# A helical minibinder against a bacterial DUF1579 domain-containing protein

Target sequence: MSDFQSSRRFDRPGSTVPQAIWLCLLLMFIMSPMRSTALQTEQASSVSHDGSRDFDFDLGVWRTDIVRRVHPLSGSNETMHLTGTVTVRKIWDGRAQVEEIVADGPKGRWEGMTVFLYDPQGRQWSMNFANSAVGKIAPPMIGSFQNGRCVLIGTDTVDGRTVLVRAVWSEFAPTSHVYEESYSADGGQTWEVNFTAHKTKLQ

Starting binder, 70 residues: SEEIEEEIEELEEELEELMEILIALEQQLKYLKENGYDPKKIEELEKLIEEIEERIVKAIKKLAELFEEE

Predicted complex (target, then binder):
């Protein structure tokens, strides 16, 4: 089970992928997450360049226009709207980024805090969120910029079920961008948007 | 054919998405274990990871079949 046949497929148009290449990809896949993380850590140390500025687009003071689904994963399309201000700044010489959200909607004031941390060894971002009413910080969502997208993945509990959650930043412009959060109850086969924030720069 | 090429592209996109999910979930699993989270939540995450891995294997198998048809 050798990798040399899988190398062939991106060298020439029309190359075939025999059964041995499938098995090699599986073996590399099973072994890769631990080894790739270790190799990325070593390479990040030796290159001196990292992704610690990947979230610089989010710095500053923003107007936020939020639409969220009232009953996620229920079949209901009922939404509510909030508007407010998001303030994002760096701390610790850029090793962390702190976001404060203050918004108002039909159920009153909604307040959030988000901490973004970059792990240079893993070349990954983590994002931990807290709502002022709960008094606990949630486990991190984790991911990186890949293929022109900023995507973080985590899990959440909806009606006693563990679901995937996906955060995507997109529609980048000099003074605006979109944050979209989606849930999946089927292991990522389908995604339901439950939270969208359209941000417009104030400062 | 164009149909086979389109199906290959769709499977490659699916595989990329599944790999993003798997990488994130393995790091979240490490975080939960290191921070002493409820073993039931850890077990649920482990089962989800296994499901994602199985779907990756299925996608790779299908890609291999489609390349043989070309």
């Amino acid at each position: 089970m050798s990798d040399f046949q899988s190398s062939r497929r991106f060298d020439r148009p029309g190359s075939t992928v025999p059964q041995a290449i499938w098995l090699c990809l599986l073996l590399m896949f099973i072994m890769s997450p631990m080894r790739s993380t270790a190799l990325q850590t070593e390479q990040a140390s030796s290159v001196s360049h990292d992704g610690s500025r990947d979230f610089d687009f989010d710095l500053g003071v923003w107007r936020t226009d939020i639409v969220r689904r009232v009953h996620p994963l229920s079949g209901s399309n009922e939404t509510m709207h909030l508007t407010g201000t998001v303030t994002v700044r760096k701390i610790w010489d850029g090793r962390a980024q702190v976001e404060e959200i203050v918004a108002d909607g039909p159920k009153g004031r909604w307040e959030g805090m988000t901490v973004f941390l970059y792990d240079p060894q893993g070349r990954q971002w983590s994002m931990n969120f807290a709502n002022s009413a709960v008094g606990k910080i949630a486990p991190p969502m984790i991911g990186s910029f890949q293929n022109g997208r900023c995507v973080l993945i985590g899990t959440d509990t909806v009606d006693g079920r563990t679901v995937l959650v996906r955060a995507v930043w997109s529609e980048f412009a000099p003074t605006s961008h979109v944050y979209e959060e989606s849930y999946s109850a089927d292991g990522g086969q389908t995604w339901e948007v439950n939270f969208t924030a359209h941000k417009t720069k104030l400062q | 054919s164009e149909e086979i090429e389109e199906e290959i592209e769709e499977l490659e996109e699916e595989l990329e998405e599944l790999m993003e999910i798997l990488i994130a979930l393995e790091q979240q699993l490490k975080y939960l274990k290191e921070n002493g989270y409820d073993p039931k939540k850890i077990e649920e995450l482990e089962k989800l990871i296994e499901e994602i891995e199985e779907r990756i294997v299925k996608a790779i198998k299908k890609l291999a079949e489609l390349f043989e048809e070309e």

The site on the DUF1579 protein consisted mainly of strands and loops. It offered nonpolar surface at Ile142, Ile153, Leu164, Pro139 and Pro140, with hydroxyl groups at Thr155 and Thr162. The binder's first helix lay against these nonpolar residues, while its second reached the target's Gly187 loop and helical residues Leu25 and Phe29.

All structures and outcomes here were computed, and none was measured. Each candidate was made from, and compared with, the current lead, initially the starting binder.

## Ala24Gln, Glu44Asn, Lys61Phe and Phe67Tyr

These four swaps were predicted to be severely damaging. The candidate could not be placed reliably on the target. In the lead, binder Ala24 rested on target Ile153 and binder Glu44 hydrogen-bonded to target Thr162, whereas the other two positions had no consistent partner. Disturbing either contact could have contributed.

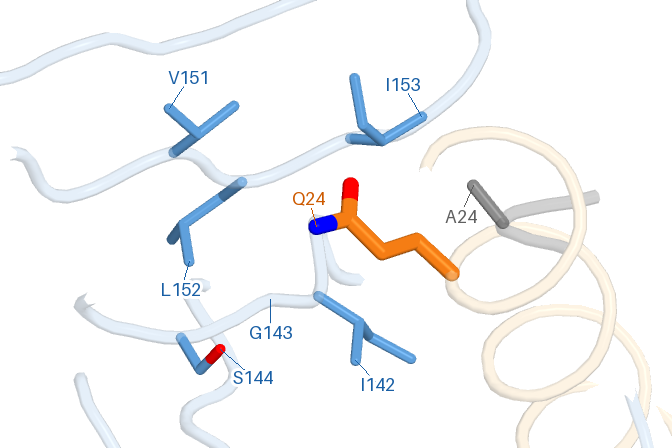
Ala24Gln near target Ile142 and Ile153, with the old side chain gray, the new one orange and target residues blue. Throughout, dashed lines are the polar contacts of just the one model drawn; a bond that most other predictions lack is treated as absent in the text.

## Ile21Val, Leu22Ile, Ala24Gln and Glu53Leu

This candidate was far inferior by the score. It too lacked a dependable binding geometry. Valine shortened a side chain that had lain against target Leu164, and glutamine again replaced the alanine facing target Ile153. The repetition cast suspicion on Ala24Gln without isolating it.

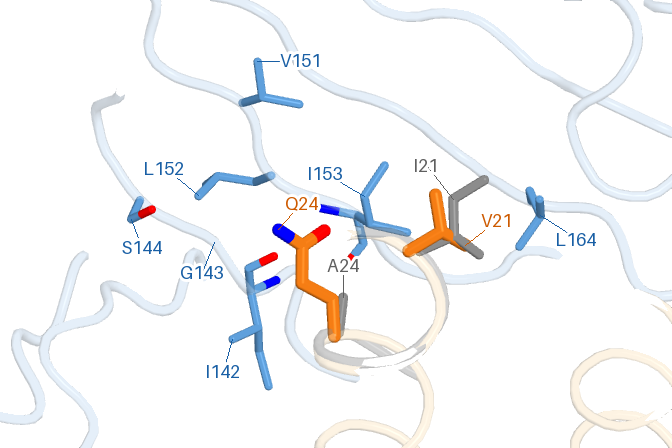
Ala24Gln and Ile21Val beside target Ile142, Ile153 and Leu164.

## Gln27His, Gln28Asp, Tyr31Phe and Phe67Ile

The combination was predicted to be strongly deleterious. In the first helix, His27 still met target Ile142, and Phe31 still covered the target's prolines. Binder Asp28 kept a hydrogen bond to target Thr155 but lost the one to the target backbone at Pro140. Aspartate is shorter than glutamine and has no amide to donate to a carbonyl, a plausible but unisolated cause.

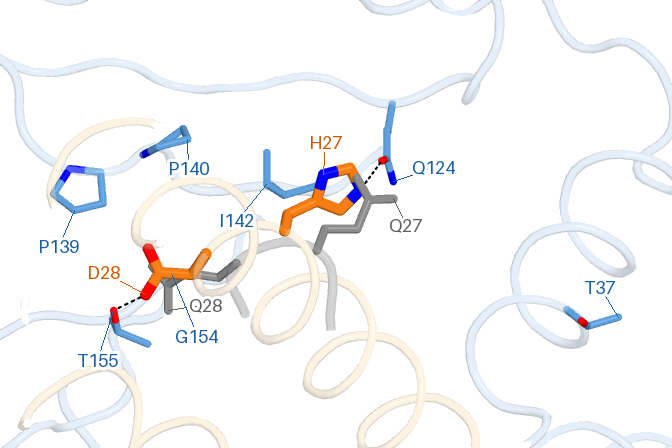
Gln28Asp and Gln27His with target Pro140, Ile142 and Thr155.

## Ala24Asn

Ala24Asn alone was predicted to be highly damaging. The asparagine still touched target Ile153, but the binder shifted. This first-helix position probably suited a small nonpolar group, since an amide needs more room and is costly to strip of water against isoleucine. That reading also fitted both candidates containing Ala24Gln.

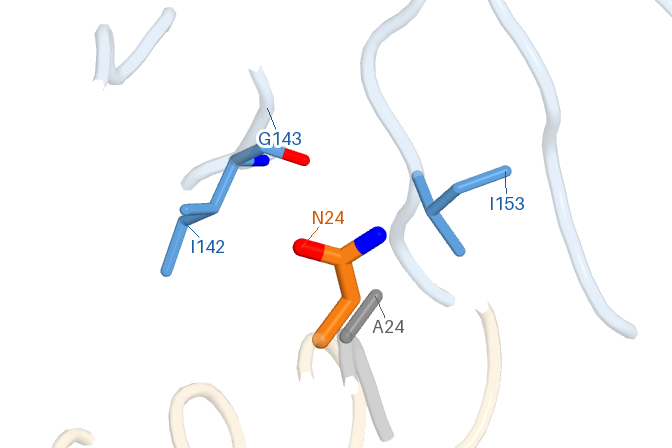
Ala24Asn beside target Ile142, Gly143 and Ile153.

## Tyr31Phe

Tyr31Phe was predicted to be neutral, and the lead kept its tyrosine. Either ring lay against target Pro139 and Pro140. Aromatic faces pair well with proline rings, so the contact apparently had little need of the hydroxyl.

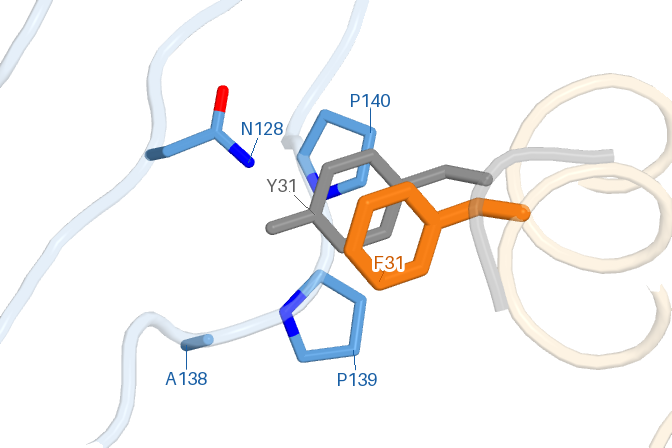
Tyr31Phe with target Ala138, Pro139 and Pro140.

## Ile21Ala

By the score, Ile21Ala was greatly inferior. Isoleucine had reached from the first helix to target Leu164, whereas alanine only grazed target Ile153. The binder moved, and its Ile52 lost contact with target Gly187. Nonpolar bulk at position 21 thus seemed to help seat both helices.

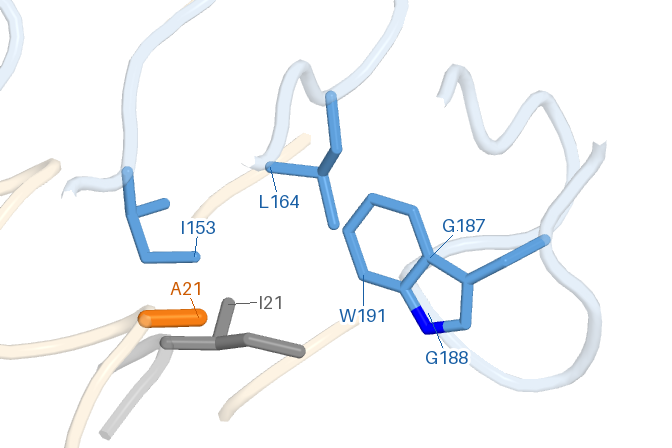
Ile21Ala among target Ile153, Leu164, Gly187 and Trp191.

## Ile52Ser

This second-helix swap was predicted to be deleterious. Serine gave up the contact with target Gly187, and binder Leu48 left target Leu164. In the shifted complex, binder Glu17 gained a salt bridge to target Arg166 and a hydrogen bond to target Trp191, while binder Lys41 bonded to target Thr155. These polar gains apparently could not replace the lost packing.

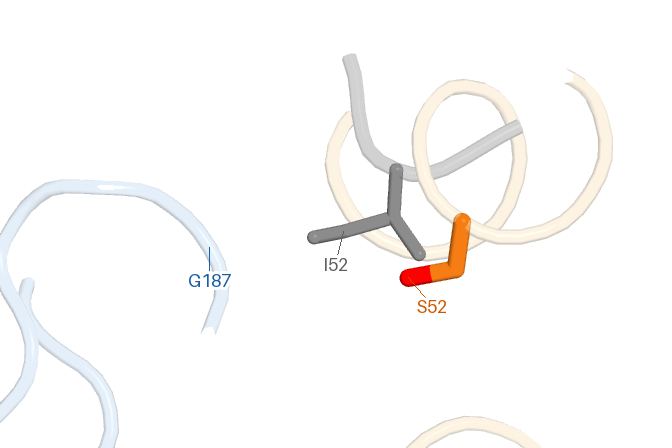
Ile52Ser beside target Gly187.

## Leu25Gln, Arg55Lys, Ile60Asp and Glu70Ala

Together these swaps were predicted to be severely damaging. No trustworthy arrangement of the complex emerged. In the lead, binder Leu25 touched target Leu164, binder Ile60 touched the target's own Leu25, and binder Arg55 bonded to the target backbone at Gly187. Making two nonpolar contacts polar while shortening that donor offered several possible causes.

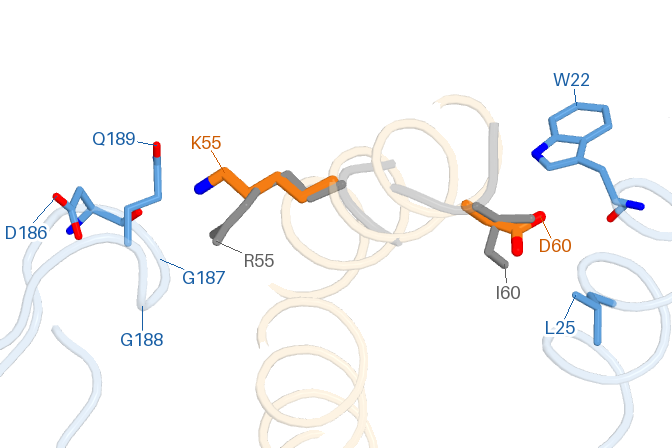
Arg55Lys and Ile60Asp, overlaid on the earlier design's pose, with target Leu25, Gly187 and Gln189.

## Met19Phe, Leu22Lys, Leu45Ala and Arg55Gln

The score rated this candidate inferior. Binder Phe19 and Ile60 gained contacts with target Ile30, which binder Lys22 also brushed, and Ala45 lost a marginal contact with target Thr155. Binder Gln55 stayed against target Gln189 but lacked arginine's hydrogen bond to target Gly187. That loss may have outweighed the added packing, although the swaps were not separated.

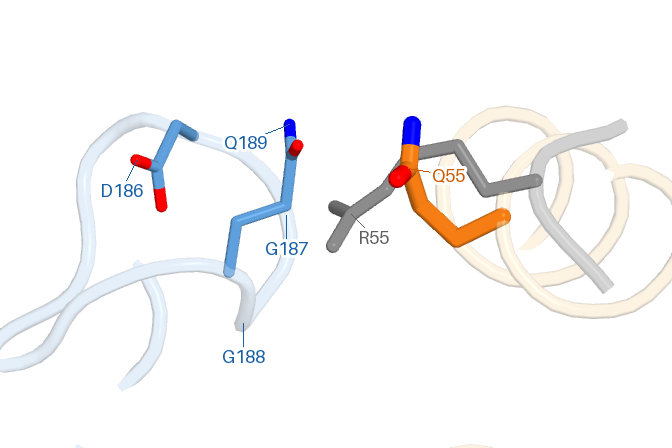
Arg55Gln beside target Asp186, Gly187, Gly188 and Gln189.

## Glu26Gln, Tyr31Phe, Ile52Gln and Ala64Leu

A damaging effect was predicted for this set. Binder Gln52 scarcely reached target Gly187, binder Arg55 lost its hold on that loop, and binder Leu48 moved from target Leu164 to Thr162. Positions 26 and 64 had no steady partners, and Tyr31Phe had been neutral alone. Ile52Gln was therefore the likeliest cause, in keeping with the serine result.

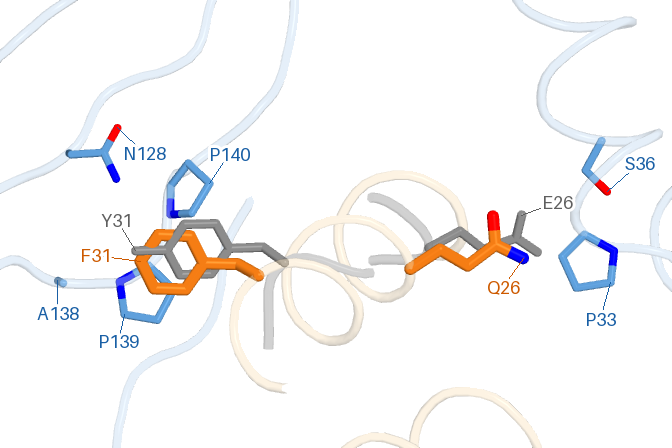
Tyr31Phe and Glu26Gln with target Pro33, Ser36, Pro139 and Pro140.

## Glu16Asp

Glu16Asp was predicted to be beneficial, and this candidate became the current lead. Neither acid at this first-helix position made a lasting contact with the target. The binder's placement shifted, but the contacts did not explain the gain.

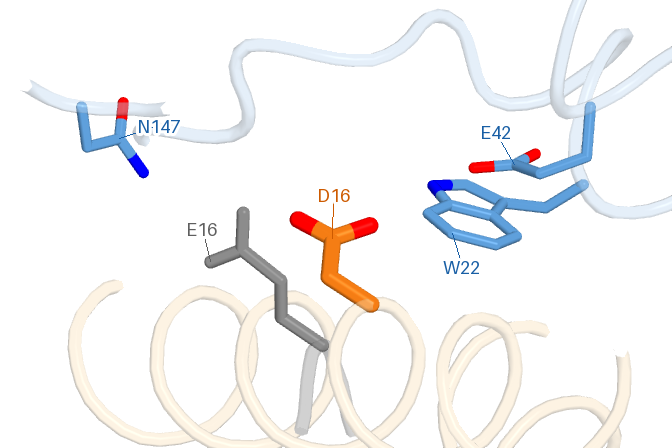
Glu16Asp with target Trp22, Glu42 and Asn147.

## Leu32Arg

Leu32Arg was inferior by the score to the lead carrying Asp16. Leucine had rested on target Pro139, whereas arginine left the proline and hydrogen-bonded to target Thr155. Binder Glu20 gained a salt bridge to target Arg149, and binder Lys41 lost its bond to target Thr157. The new polar links may have been poor compensation for uncovering the proline.

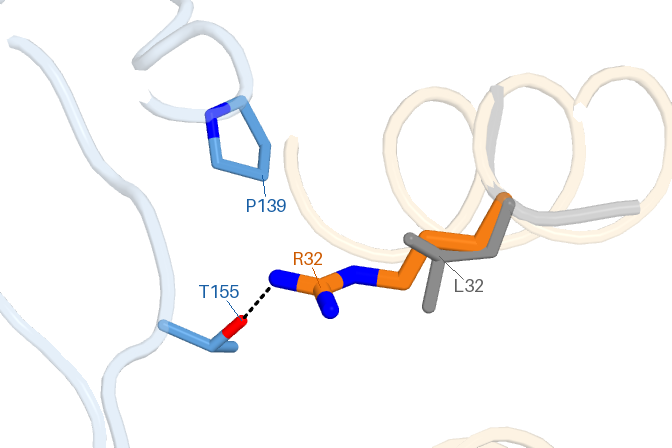
Leu32Arg with target Pro139 and Thr155.

## Leu22Met, Phe67Tyr, Glu68Trp and Glu69Leu

These swaps were predicted to be tolerated, but were not carried forward. Binder position 22 exchanged packing against target Leu39 for a glancing contact with target Ile21. Binder Tyr67 met target Ser32 and binder Ile60 met target Leu27, while the new tryptophan and leucine found no partner. These peripheral changes either balanced or mattered little.

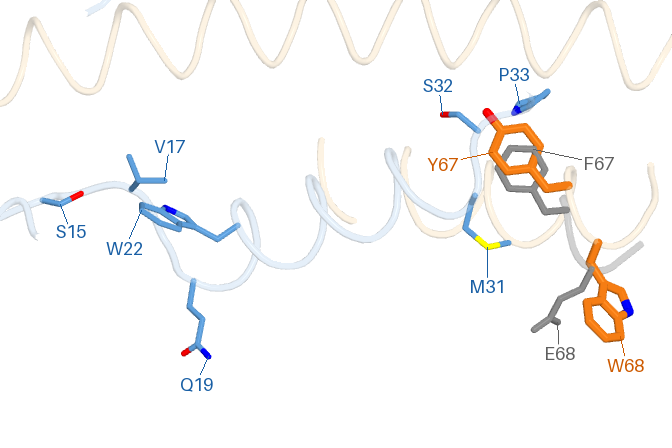
Phe67Tyr and Glu68Trp near target Trp22, Met31, Ser32 and Pro33.

## Ala64Leu

The prediction for Ala64Leu was neutral, leaving the lead unchanged. Leucine extended from the second helix to target Leu23, where alanine had made no steady contact. Extra nonpolar contact outside the main site seemed to add little.

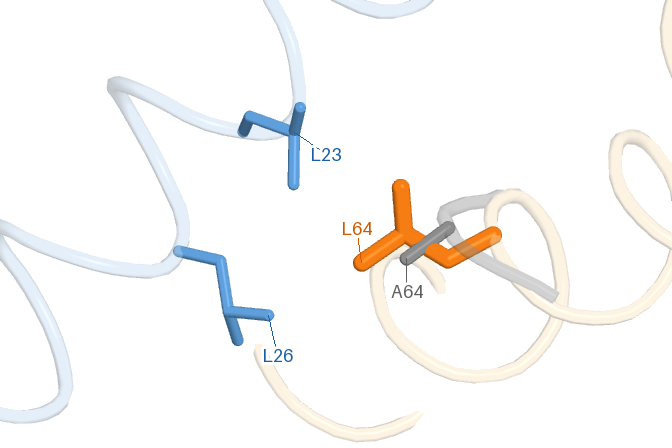
Ala64Leu beside target Leu23 and Leu26.

## Glu5Met, Ile23Arg, Leu32Thr and Arg55Ala

This group was predicted to be strongly deleterious. Binder Thr32 no longer reached target Pro139, and binder Ala55 lost both the bond to target Gly187 and the packing against Gln189. Positions 5 and 23 had little or no contact before or after. The two shortened side chains were the likelier causes, despite a new contact between binder Ile21 and target Ile153.

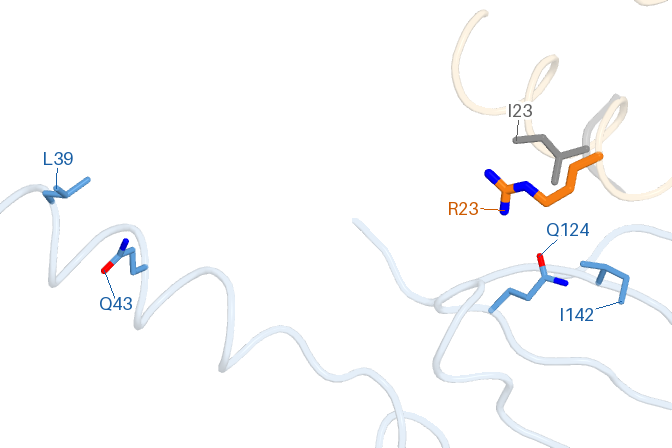
Ile23Arg with target Leu39, Gln43, Gln124 and Ile142.

## Glu20Met, Tyr31Phe, Leu32Lys and Phe67Leu

The four swaps were predicted to be advantageous, and all joined Asp16 in the current lead. Binder Glu20 had only skimmed target Gln146 and Ile153, whereas Met20 settled against target Val151 and Ile153, a natural match for a flexible nonpolar chain. Binder Phe31 added target Ala138 to its proline contacts.

Unlike the earlier arginine, binder Lys32 kept the packing against target Pro139 while bonding to Thr155, presumably using its methylene groups for one and its amine for the other. Binder Lys41 switched from target Thr157 to the backbone of Gly160, and binder Leu67 had no steady partner. No single swap could be credited.

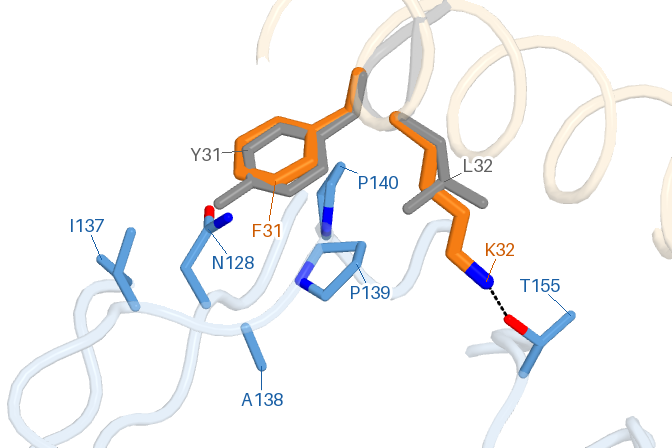
Tyr31Phe and Leu32Lys, with the old binder overlaid on the new pose, near target Ala138, Pro139, Pro140 and Thr155.

## Ala59Thr

Ala59Thr was level with the lead by the score and was not kept. Neither residue at this second-helix position engaged the target consistently, which probably explained the indifference.

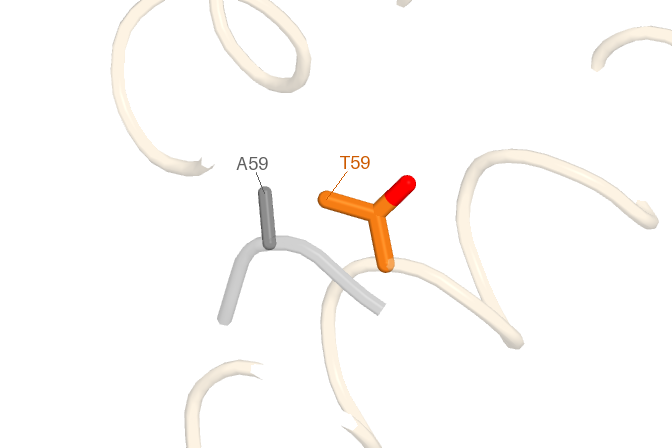
Ala59Thr, with no target residue near enough to be drawn.

## The resulting design and the target's preferences

The best design overall carried Glu16Asp, Glu20Met, Tyr31Phe, Leu32Lys and Phe67Leu. It was superior to the start by the score, and its interface was predicted with confidence.

Final sequence: SEEIEEEIEELEEELDELMMILIALEQQLKFKKENGYDPKKIEELEKLIEEIEERIVKAIKKLAELLEEE

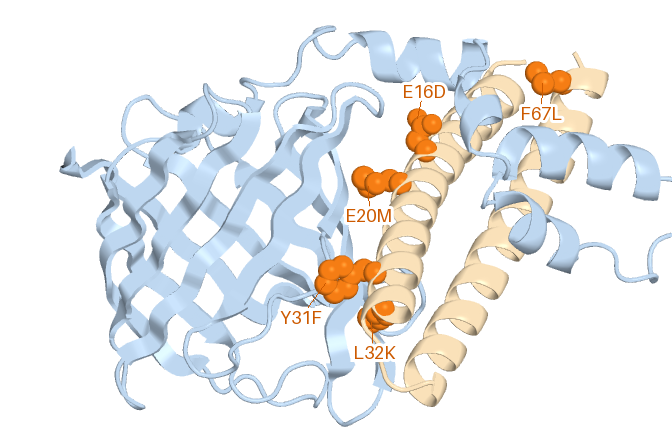
The whole final complex, with the target pale blue, the binder pale orange and side chains that differ from the start as orange spheres.

The predictions favored a nonpolar binder face over the target's strands: a bulky Ile21, alongside Leu25 and Leu48, on target Leu164, and a small Ala24 against target Ile142 and Ile153. Binder Met20 extended this face, although it was tried only in combination. At the target's prolines, either Tyr or Phe served at binder position 31, and position 32 appeared to need a chain that stayed on target Pro139.

The favored designs also held the target's backbone, with binder Gln28 bonding to Pro140 and binder Arg55 to Gly187, where binder Ile52 supplied packing. The evidence for those two long hydrogen-bond donors came only from combined swaps.

The predictions argued against an amide at binder position 24, truncation at 21, polar residues at 52, arginine at 32 and, less certainly, shorter side chains at 28 and 55. New salt bridges did not rescue candidates that gave up established packing, and added peripheral contacts brought no clear predicted benefit.